Side-chain changes in an antibody Fv modelled against a PTS sugar transporter subunit IIA

The starting design was an antibody Fv that sat across several strands and adjoining loops of PTS sugar transporter subunit IIA from Selenomonadaceae, mainly through its heavy chain. All structures and outcomes described here were predicted by computation, not measured. Numbering is sequential along each chain.

Target sequence, possibly a single domain: MVYAPVEGELIPLGQVDDEAFASGSLGNGCAIRPTDGTVYAPVSGTVKMVFPTGHAVGIVSTAGMELLIHVGLNTVEMNGAGFHALVSAGQTVQVGVPLLTFDRAKIREAGYDSTVIMVVGNDKDFPPFQMRPSRTVAAMAEAFSF

Starting design: VH: EVKLHQSGAELVNPGASVKISCKAPGYTLTFNLFEWVKQRPGHGLEWIGEILNFIGEINYNEKFKDKATFTADTSSNTAYMQLSSLTSDDSAVYYCAKNNFQYWGQGTTVTVSS VL: DIELTQSPSSMYASLGERVTITCKASQDIDGWLNWFQQKPGKSPKTLIYHASKLMDGVPSRFSGSGSGQDYSLIISSLEFEDMGIYYCLQLSGSRHTFGGGTKLELK

In silico complex, binder last:
Amino acid sequence: MVYAPVEGELIPLGQVDDEAFASGSLGNGCAIRPTDGTVYAPVSGTVKMVFPTGHAVGIVSTAGMELLIHVGLNTVEMNGAGFHALVSAGQTVQVGVPLLTFDRAKIREAGYDSTVIMVVGNDKDFPPFQMRPSRTVAAMAEAFSF
Amino acid sequence: EVKLHQSGAELVNPGASVKISCKAPGYTLTFNLFEWVKQRPGHGLEWIGEILNFIGEINYNEKFKDKATFTADTSSNTAYMQLSSLTSDDSAVYYCAKNNFQYWGQGTTVTVSS
Amino acid sequence: DIELTQSPSSMYASLGERVTITCKASQDIDGWLNWFQQKPGKSPKTLIYHASKLMDGVPSRFSGSGSGQDYSLIISSLEFEDMGIYYCLQLSGSRHTFGGGTKLELK
């Protein structure tokens, strides 16, 4: 089970306004239109990559799922403004541990979409993807499983 | 120890271009943040930029924006840096690194002839 | 750009000696600092990441400390294979910069 990394509206990737994510070419996953600014670990595992601008983090779960969590669309262009990473590459995390914070108002004021995207890059190594119904979720609600 | 494997040394003419490769081992993640660094004898190290392969997000050092171009091939876990319009100032050892500089390649020496 | 000032620029030390190398940042970098070693003709090898975390396979005689603007690399008991040049590197924000290096030589 993969949990929602942020509070908000859980939606399918196909509703994301970015063709690479929406097409599924980057793997199965989900998106959340966030209502809060803290991203939590959706699985237990090891942090493998933190983008220094603080908007993206990569985790390998204890089951071997390679997850990328990306806050917003084109938010790399903000050069870290409003983002703060709370973890580093190599760090082991349990599900629910805070990974990063982001300022939703700052993202909106800069003209960017704040949708949080989560994809599994090695999704083809796992059983068929099963997403929970689109709904409003608290952080750590069930999002999808394989 | 994870080892990044870079392409071999290059001897090139002024005004030419060169493309350096950096391959991560096949057991690494689908998402790799590759870093590029320039080191000249008697000079410090300079960060050129970074590319997150798979999604293709790039962050260039402004100093190198018109000199370096990054690409990546996710299926082979390989990042590329092309250096264009080469001059003698581009003669250096170029390193790639991965995962917030935790792992480094062996370096690629580029020599621009006079 | 965030400037990193390493001290000393070079030093001699004896086997078994405790060695301390410092790196001062021009602004708060919130622990986003790595230490790496480079031996002549060799590629860099990262020793410490995020100020104080030891890379797998790096001997426990190496440690890192510091916060804010002030960081240190410590070798508790110098060994022959520890000779080389040590660099700090900051990863705060979108631009990365390097210290000038510290050359460590056997006395």
């Amino acid at each position: 089970m993969v949990y929602a990394p942020v509070e908000g509206e859980l939606i399918p990737l196909g509703q994301v306004d970015d063709e690479a994510f929406a097409s599924g070419s980057l793997g199965n996953g989900c998106a959340i239109r966030p209502t809060d600014g803290t991203v939590y670990a959706p699985v237990s595992g090891t942090v493998k990559m933190v983008f220094p601008t603080g908007h993206a983090v990569g985790i390998v779960s204890t089951a071997g799922m390679e997850l990328l969590i990306h806050v917003g669309l084109n938010t790399v262009e903000m050069n870290g403004a409003g983002f703060h990473a709370l973890v580093s590459a190599g760090q082991t995390v349990q599900v629910g541990v805070p990974l990063l914070t982001f300022d939703r108002a700052k993202i909106r004021e800069a003209g960017y979409d704040s949708t949080v995207i989560m994809v599994v890059g090695n999704d083809k190594d796992f059983p068929p993807f099963q997403m929970r119904p689109s709904r409003t979720v608290a952080a750590m609600a069930e999002a999808f499983s394989f | 120890e994870v080892k990044l494997h870079q392409s071999g040394a290059e001897l090139v003419n002024p005004g030419a271009s060169v493309k350096i490769s950096c391959k991560a081992p096949g057991y690494t993640l689908t998402f790799n943040l590759f870093e590029w660094v320039k080191q000249r004898p008697g000079h410090g190290l300079e960060w050129i930029g970074e590319i997150l392969n798979f999604i293709g997000e790039i962050n260039y050092n402004e100093k190198f924006k018109d000199k370096a171009t990054f690409t990546a091939d996710t299926s082979s876990n390989t990042a590329y840096m092309q250096l264009s319009s080469l001059t003698s100032d581009d003669s250096a050892v170029y390193y790639c690194a991965k995962n917030n500089f935790q792992y480094w390649g062996q370096g690629t020496t580029v020599t621009v002839s006079s | 750009d965030i400037e990193l000032t390493q001290s000393p620029s070079s030093m001699y030390a004896s086997l078994g000696e405790r060695v301390t190398i410092t790196c001062k940042a021009s602004q708060d970098i919130d622990g986003w600092l790595n230490w790496f070693q480079q031996k002549p003709g060799k590629s860099p090898k990262t020793l410490i990441y995020h100020a104080s975390k030891l890379m797998d396979g790096v001997p426990s005689r190496f440690s890192g400390s510091g916060s804010g603007q002030d960081y240190s690399l410590i070798i508790s008991s110098l060994e022959f294979e520890d000779m080389g040049i040590y660099y700090c590197l900051q990863l705060s924000g979108s631009r990365h910069t390097f210290g000038g290096g510290t050359k460590l030589e056997l006395k």

Heavy-chain CDR-H1 lay against target K48, M49, F51 and E66 to L68. CDR-H2 reached the hydrophobic target residues F21, L26 and L68 and hydrogen-bonded to H55 and H70, while CDR-H3 bonded to the backbone of target V50 and A89. The light chain met target P52, N79 and the stretch from A85 to Q91. Each design was made from, and compared with, the best so far, termed the incumbent.

Heavy-chain L33I, in CDR-H1, weakened predicted binding. Isoleucine rested on target M49 and F51 as leucine had, but heavy-chain E50 left F51 and heavy-chain Q102 lost its bond to target A89. Branching closer to the backbone may have unsettled the surrounding fit.

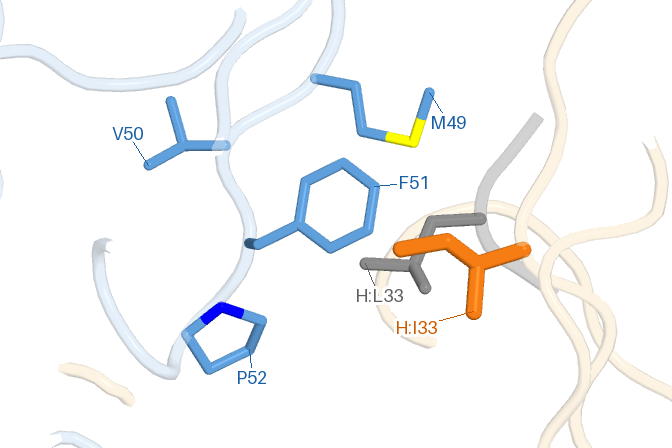
Heavy-chain L33I beside target M49, V50, F51 and P52, with the old side chain gray, the new one orange and target residues blue. Each close-up shows one of several predicted models, with close polar atoms joined by dashes; the text counts only contacts that most of the models share.

Benchmarked against the incumbent, a design with heavy-chain L52V and N99D and light-chain S94T ranked about equally for predicted binding. In the heavy chain, V52 kept target M49 and added F51, and D99 settled against target K48, which asparagine had only grazed. Light-chain T94 added target T53 to its contact with N79. Losses elsewhere, including that between heavy-chain I55 and target L26, may have offset these gains.

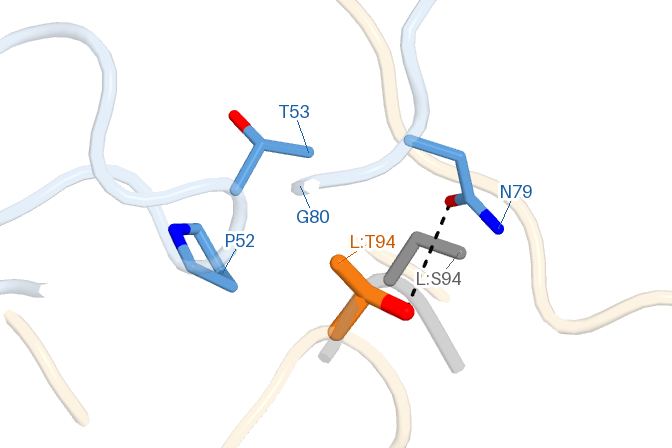
Light-chain S94T beside target P52, T53, N79 and G80.

After heavy-chain L29V and F54V and light-chain L91Y, modelled binding moved neither appreciably up nor down. Heavy-chain V29 preserved leucine's contacts with target K48, V60 and E66, whereas V54 only brushed target L26, where phenylalanine had covered L26 and G121. Light-chain residue 91 remained peripheral. The smaller hydrophobic residues seemed tolerable, at least in this combination.

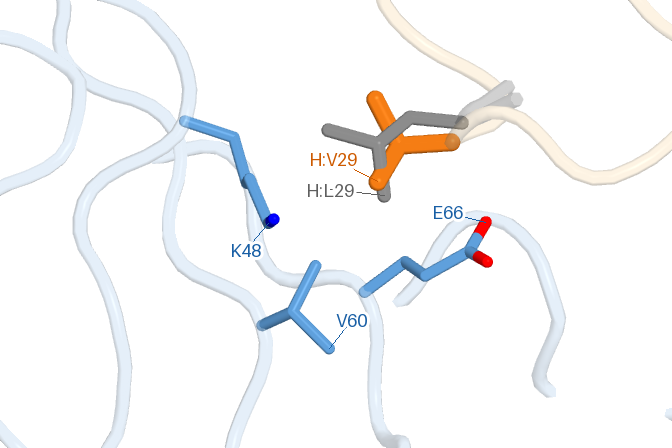
Heavy-chain L29V beside target K48, V60 and E66.

Heavy-chain N99L, in CDR-H3, made the Fv a looser predicted partner for the target. Leucine packed against target A89, which asparagine had scarcely reached, but heavy-chain L29 came away from target K48, V60 and E66. A hydrocarbon side chain may have been a poor neighbour for the charged K48.

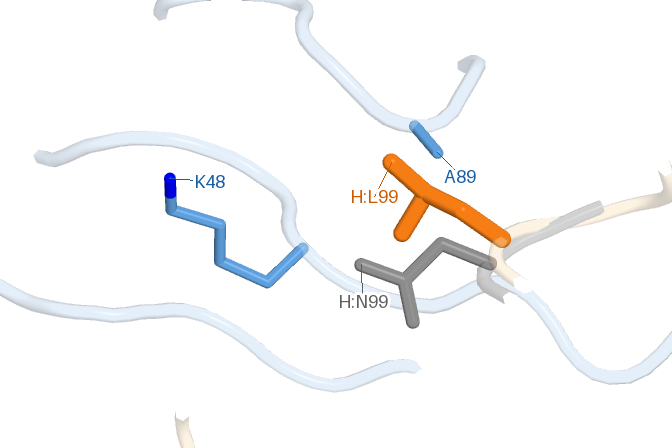
Heavy-chain N99L beside target K48 and A89.

Swapped into the incumbent, heavy-chain F31G, L33F and F54Y severely impaired predicted binding. No reliable binding arrangement emerged. Glycine removed the ring that had lain on target E66, L67 and L68, while the other changes added bulk where the Fv had met target M49, F51 and L26. Any of them could have been responsible.

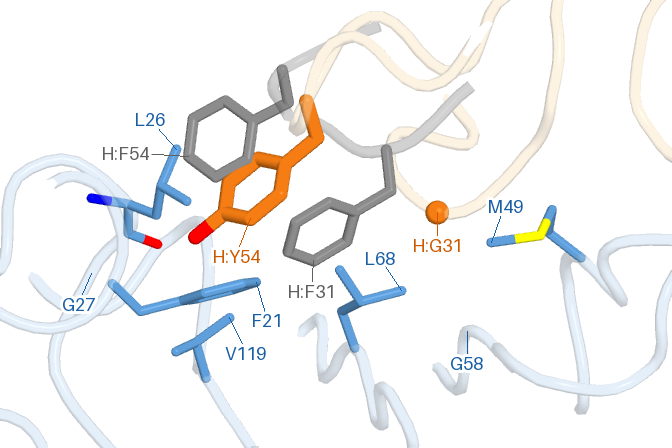
Heavy-chain F54Y and F31G laid onto the incumbent's pose, near target F21, L26, M49 and L68.

With heavy-chain L29H, the modelled association was far stronger than in the incumbent. Leucine's packing on target K48, V60 and E66 gave way to a backbone hydrogen bond with E66. Nearby, heavy-chain T28 packed on E66, the T30 backbone bonded to K48, and N99 closed on K48. The benefit plausibly came from reseating CDR-H1 against these charged target residues, rather than from any contact of the histidine ring. This design became the incumbent.

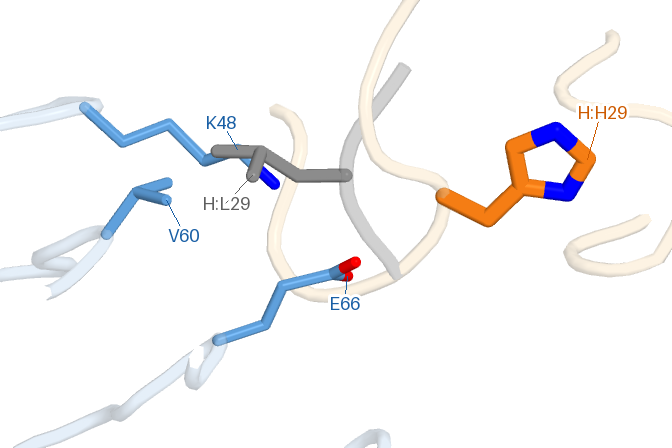
Heavy-chain L29H beside target K48, V60 and E66.

Heavy-chain H29N and N99W, together with light-chain L91F, greatly weakened predicted binding. Heavy-chain N29 lacked the backbone bond to target E66, and T30 lost its own to target K48. Heavy-chain W99 kept K48 but left target M49, and light-chain F91 made no lasting contact. The bulky tryptophan may have disturbed the region around K48, although its effect was not isolated.

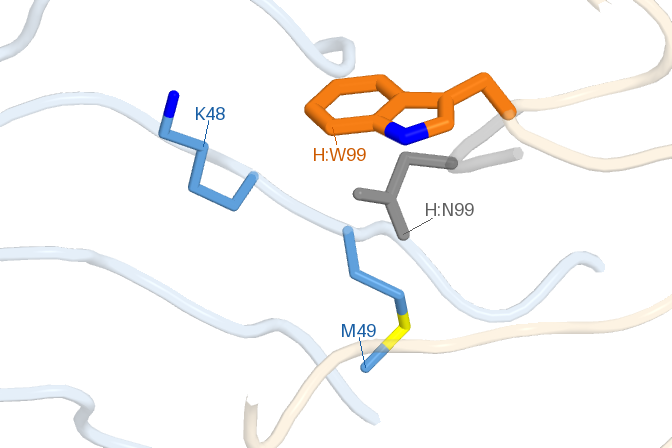
Heavy-chain N99W beside target K48 and M49.

A design with heavy-chain F31E, L52V and Q102F ranked far below the incumbent for predicted binding, and could not be placed on the target with confidence. Heavy-chain F31 had covered target E66, L67, L68, V119 and G121, so glutamate would have put a negative charge on a largely nonpolar surface beside another acid. This seemed a likelier cause than L52V, tolerated earlier, but Q102F near target A89 could not be excluded.

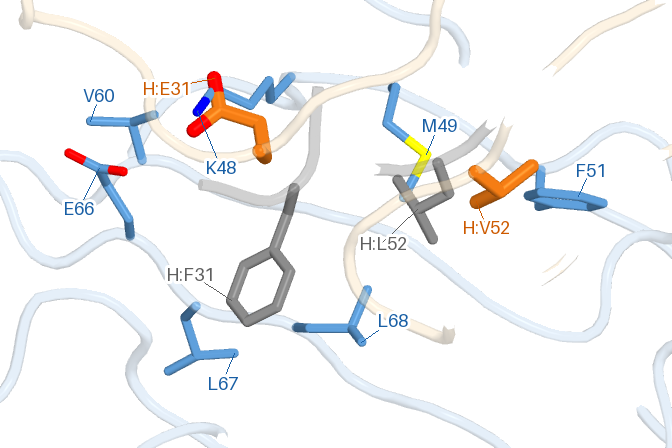
Heavy-chain F31E and L52V laid onto the incumbent's pose, near target M49, F51, E66 and L68.

Modelled binding moved sharply downward after heavy-chain L52M, in CDR-H2. Methionine retained target M49 and F51 and extended to L68, yet the backbone bonds from heavy-chain H29 and T30 to target E66 and K48 disappeared. The longer side chain may have intruded where heavy-chain F31 already lay, displacing CDR-H1.

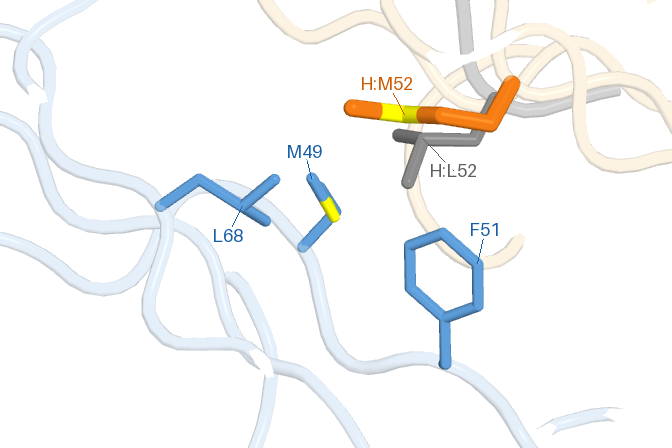
Heavy-chain L52M beside target M49, F51 and L68.

Given heavy-chain F31I, the target was expected to find the Fv a looser partner. Isoleucine still covered target E66, L67 and L68 and gained backbone bonds to K48 and E66, but it no longer reached V119 or G121, and heavy-chain H29 and T30 lost their earlier backbone bonds. Hydrophobicity alone apparently could not replace the broad, flat ring.

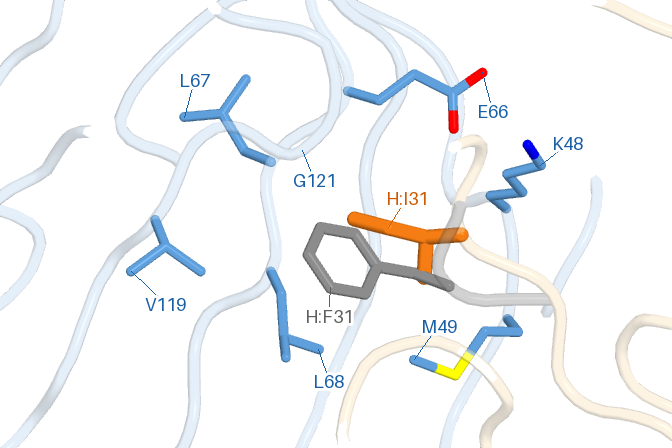
Heavy-chain F31I beside target K48, E66, L67, L68, V119 and G121.

Introduced into the incumbent, heavy-chain F54N impaired predicted binding. Phenylalanine in this CDR-H2 position had rested on target L26 and G121, whereas asparagine only skimmed L26 and L68, and CDR-H1 again rearranged. Since valine had been tolerated in a combined design, polarity beside these leucines may have mattered more than size.

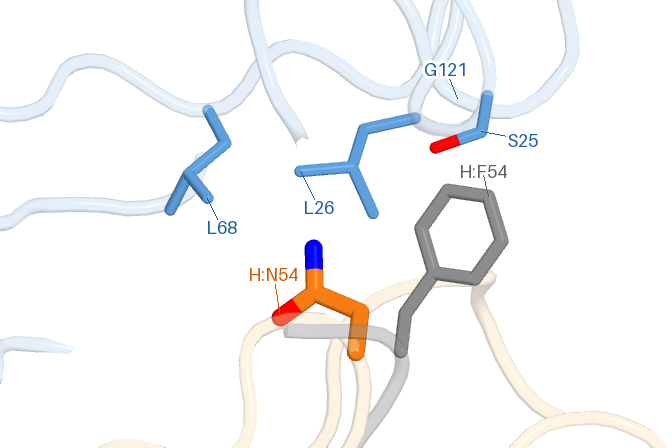
Heavy-chain F54N beside target S25, L26, L68 and G121.

In the design with heavy-chain T28S and L33V and light-chain Y49F, the computed association was weaker than in the incumbent. The Fv shifted on the target. Heavy-chain S28 hydrogen-bonded to target E66, where threonine had bonded to K48, and V33 retained target M49 and F51. Light-chain F49, a framework residue now lacking its hydroxyl, left target S88. The result echoed L33I, though no single change could be blamed.

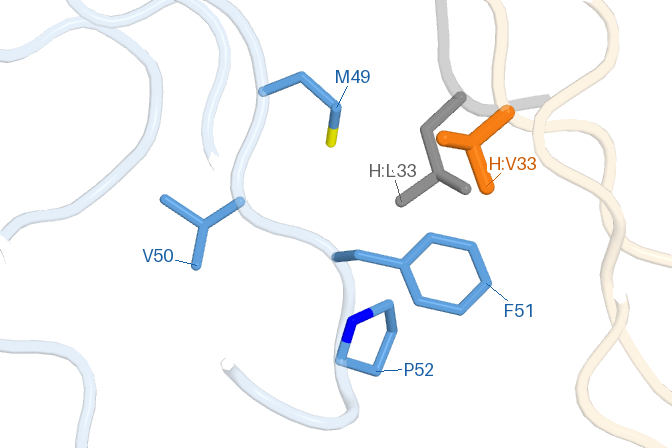
Heavy-chain L33V beside target M49, V50, F51 and P52.

Heavy-chain L52W and N59A with light-chain Y49R weakened predicted binding by a wide margin. Heavy-chain W52 spread beyond target M49 and F51 to A56 and L68, while A59 gave up asparagine's contact with F51. Light-chain R49 bonded to the target A89 backbone instead of resting on S88. The Fv moved and lost CDR-H1 backbone bonds, as might be expected if tryptophan, like methionine, overfilled the site.

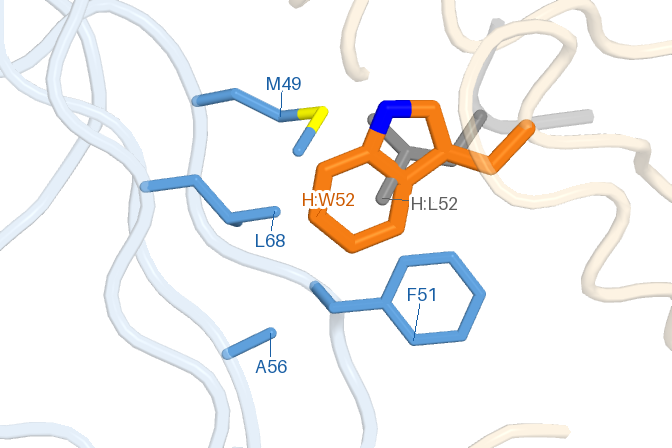
Heavy-chain L52W beside target M49, F51, A56 and L68.

Set against the incumbent, a design with heavy-chain H29R and N99D and light-chain W32H ranked higher for predicted binding. Heavy-chain D99 formed a salt bridge with target K48, where asparagine had only packed, and kept M49. Heavy-chain R29 had no persistent target contact, and the backbone bond to K48 passed from T30 to F31. Light-chain H32 sat only lightly against target A85, where tryptophan had packed. The salt bridge was a plausible source of the gain, but N99D was never tested alone and had earlier appeared in a neutral design. All three changes were carried forward.

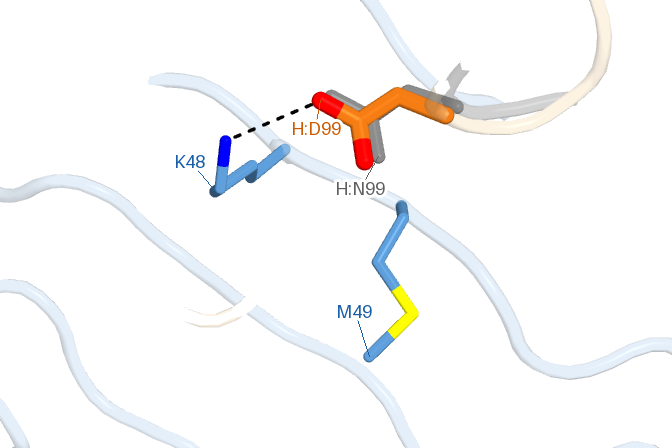
Heavy-chain N99D beside target K48 and M49.

After heavy-chain T30E, F31Y and L33W, modelled binding fell steeply, leaving no dependable placement. Heavy-chain T30 had hydrogen-bonded to target E66, which glutamate would probably repel. The added hydroxyl at 31 and the large ring at 33 might also have crowded target L67, M49 and F51, but these effects could not be separated.

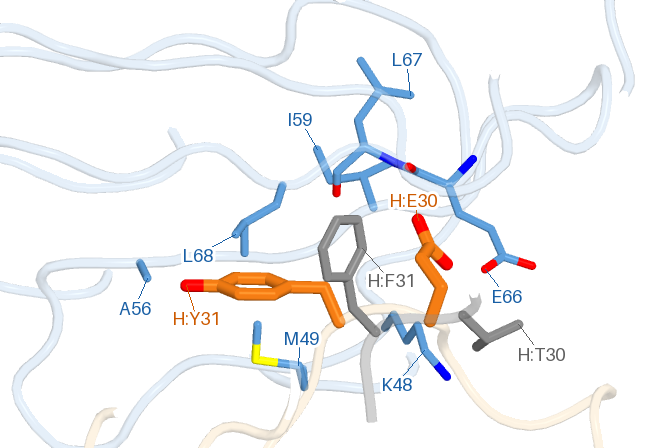
Heavy-chain F31Y and T30E laid onto the incumbent's pose, near target K48, M49, E66, L67 and L68.

Heavy-chain F31T and D99K with light-chain S94K yielded a far looser predicted partner. Again no trustworthy complex emerged. In the heavy chain, threonine removed the ring over target E66 and L67, and lysine replaced the salt bridge to target K48 with a likely repulsion. Light-chain K94 introduced a long, charged side chain where serine had met target T53 and the N79 backbone. Each was a possible cause.

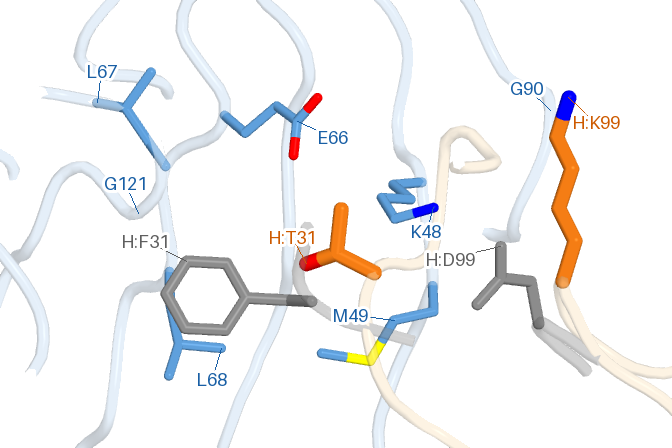
Heavy-chain F31T and D99K laid onto the incumbent's pose, near target K48, M49, E66, L67 and L68.

The best design overall carried heavy-chain L29R, reached by way of histidine, heavy-chain N99D and light-chain W32H. Its interface was modelled with confidence, and its predicted binding was far better than that of the starting design.

Final design: VH: EVKLHQSGAELVNPGASVKISCKAPGYTRTFNLFEWVKQRPGHGLEWIGEILNFIGEINYNEKFKDKATFTADTSSNTAYMQLSSLTSDDSAVYYCAKDNFQYWGQGTTVTVSS VL: DIELTQSPSSMYASLGERVTITCKASQDIDGHLNWFQQKPGKSPKTLIYHASKLMDGVPSRFSGSGSGQDYSLIISSLEFEDMGIYYCLQLSGSRHTFGGGTKLELK

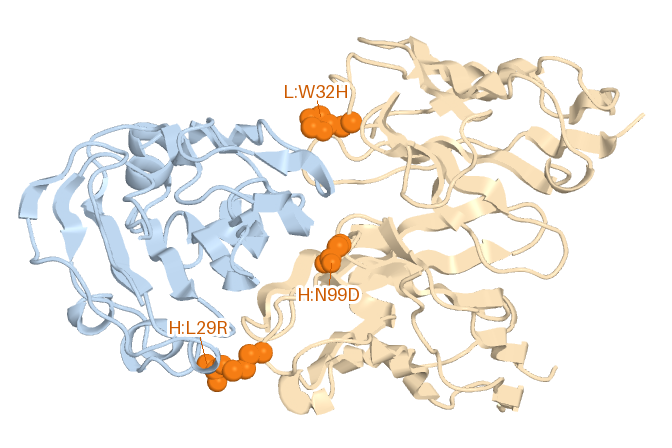
The whole final complex, with the target pale blue, the Fv pale orange and side chains differing from the start as orange spheres.

Taken together, the predictions favoured polar partners for target K48 and E66, next to closely fitted hydrophobic packing. In the best design, K48 was met by heavy-chain D99, N32 and the F31 backbone, and E66 by heavy-chain T30. Heavy-chain position 29 needed no lasting contact of its own and probably acted through the seating of its loop. The hydrophobic surface favoured heavy-chain phenylalanine at 31 over target E66 and L67, leucine at 33 and a compact aliphatic residue at 52 over M49 and F51, and a nonpolar residue at 54 beside L26. Heavy-chain E57 and N100 and light-chain H50 supplied further hydrogen bonds but were never varied.

The predictions disfavoured replacing heavy-chain F31 or L33, lengthening residue 52, making residue 54 polar or making residue 99 hydrophobic. They also suggested, from combined changes only, avoiding new like charges opposite target K48 or E66. Extra contacts from a larger side chain did not pay when the neighbouring loops lost their fit.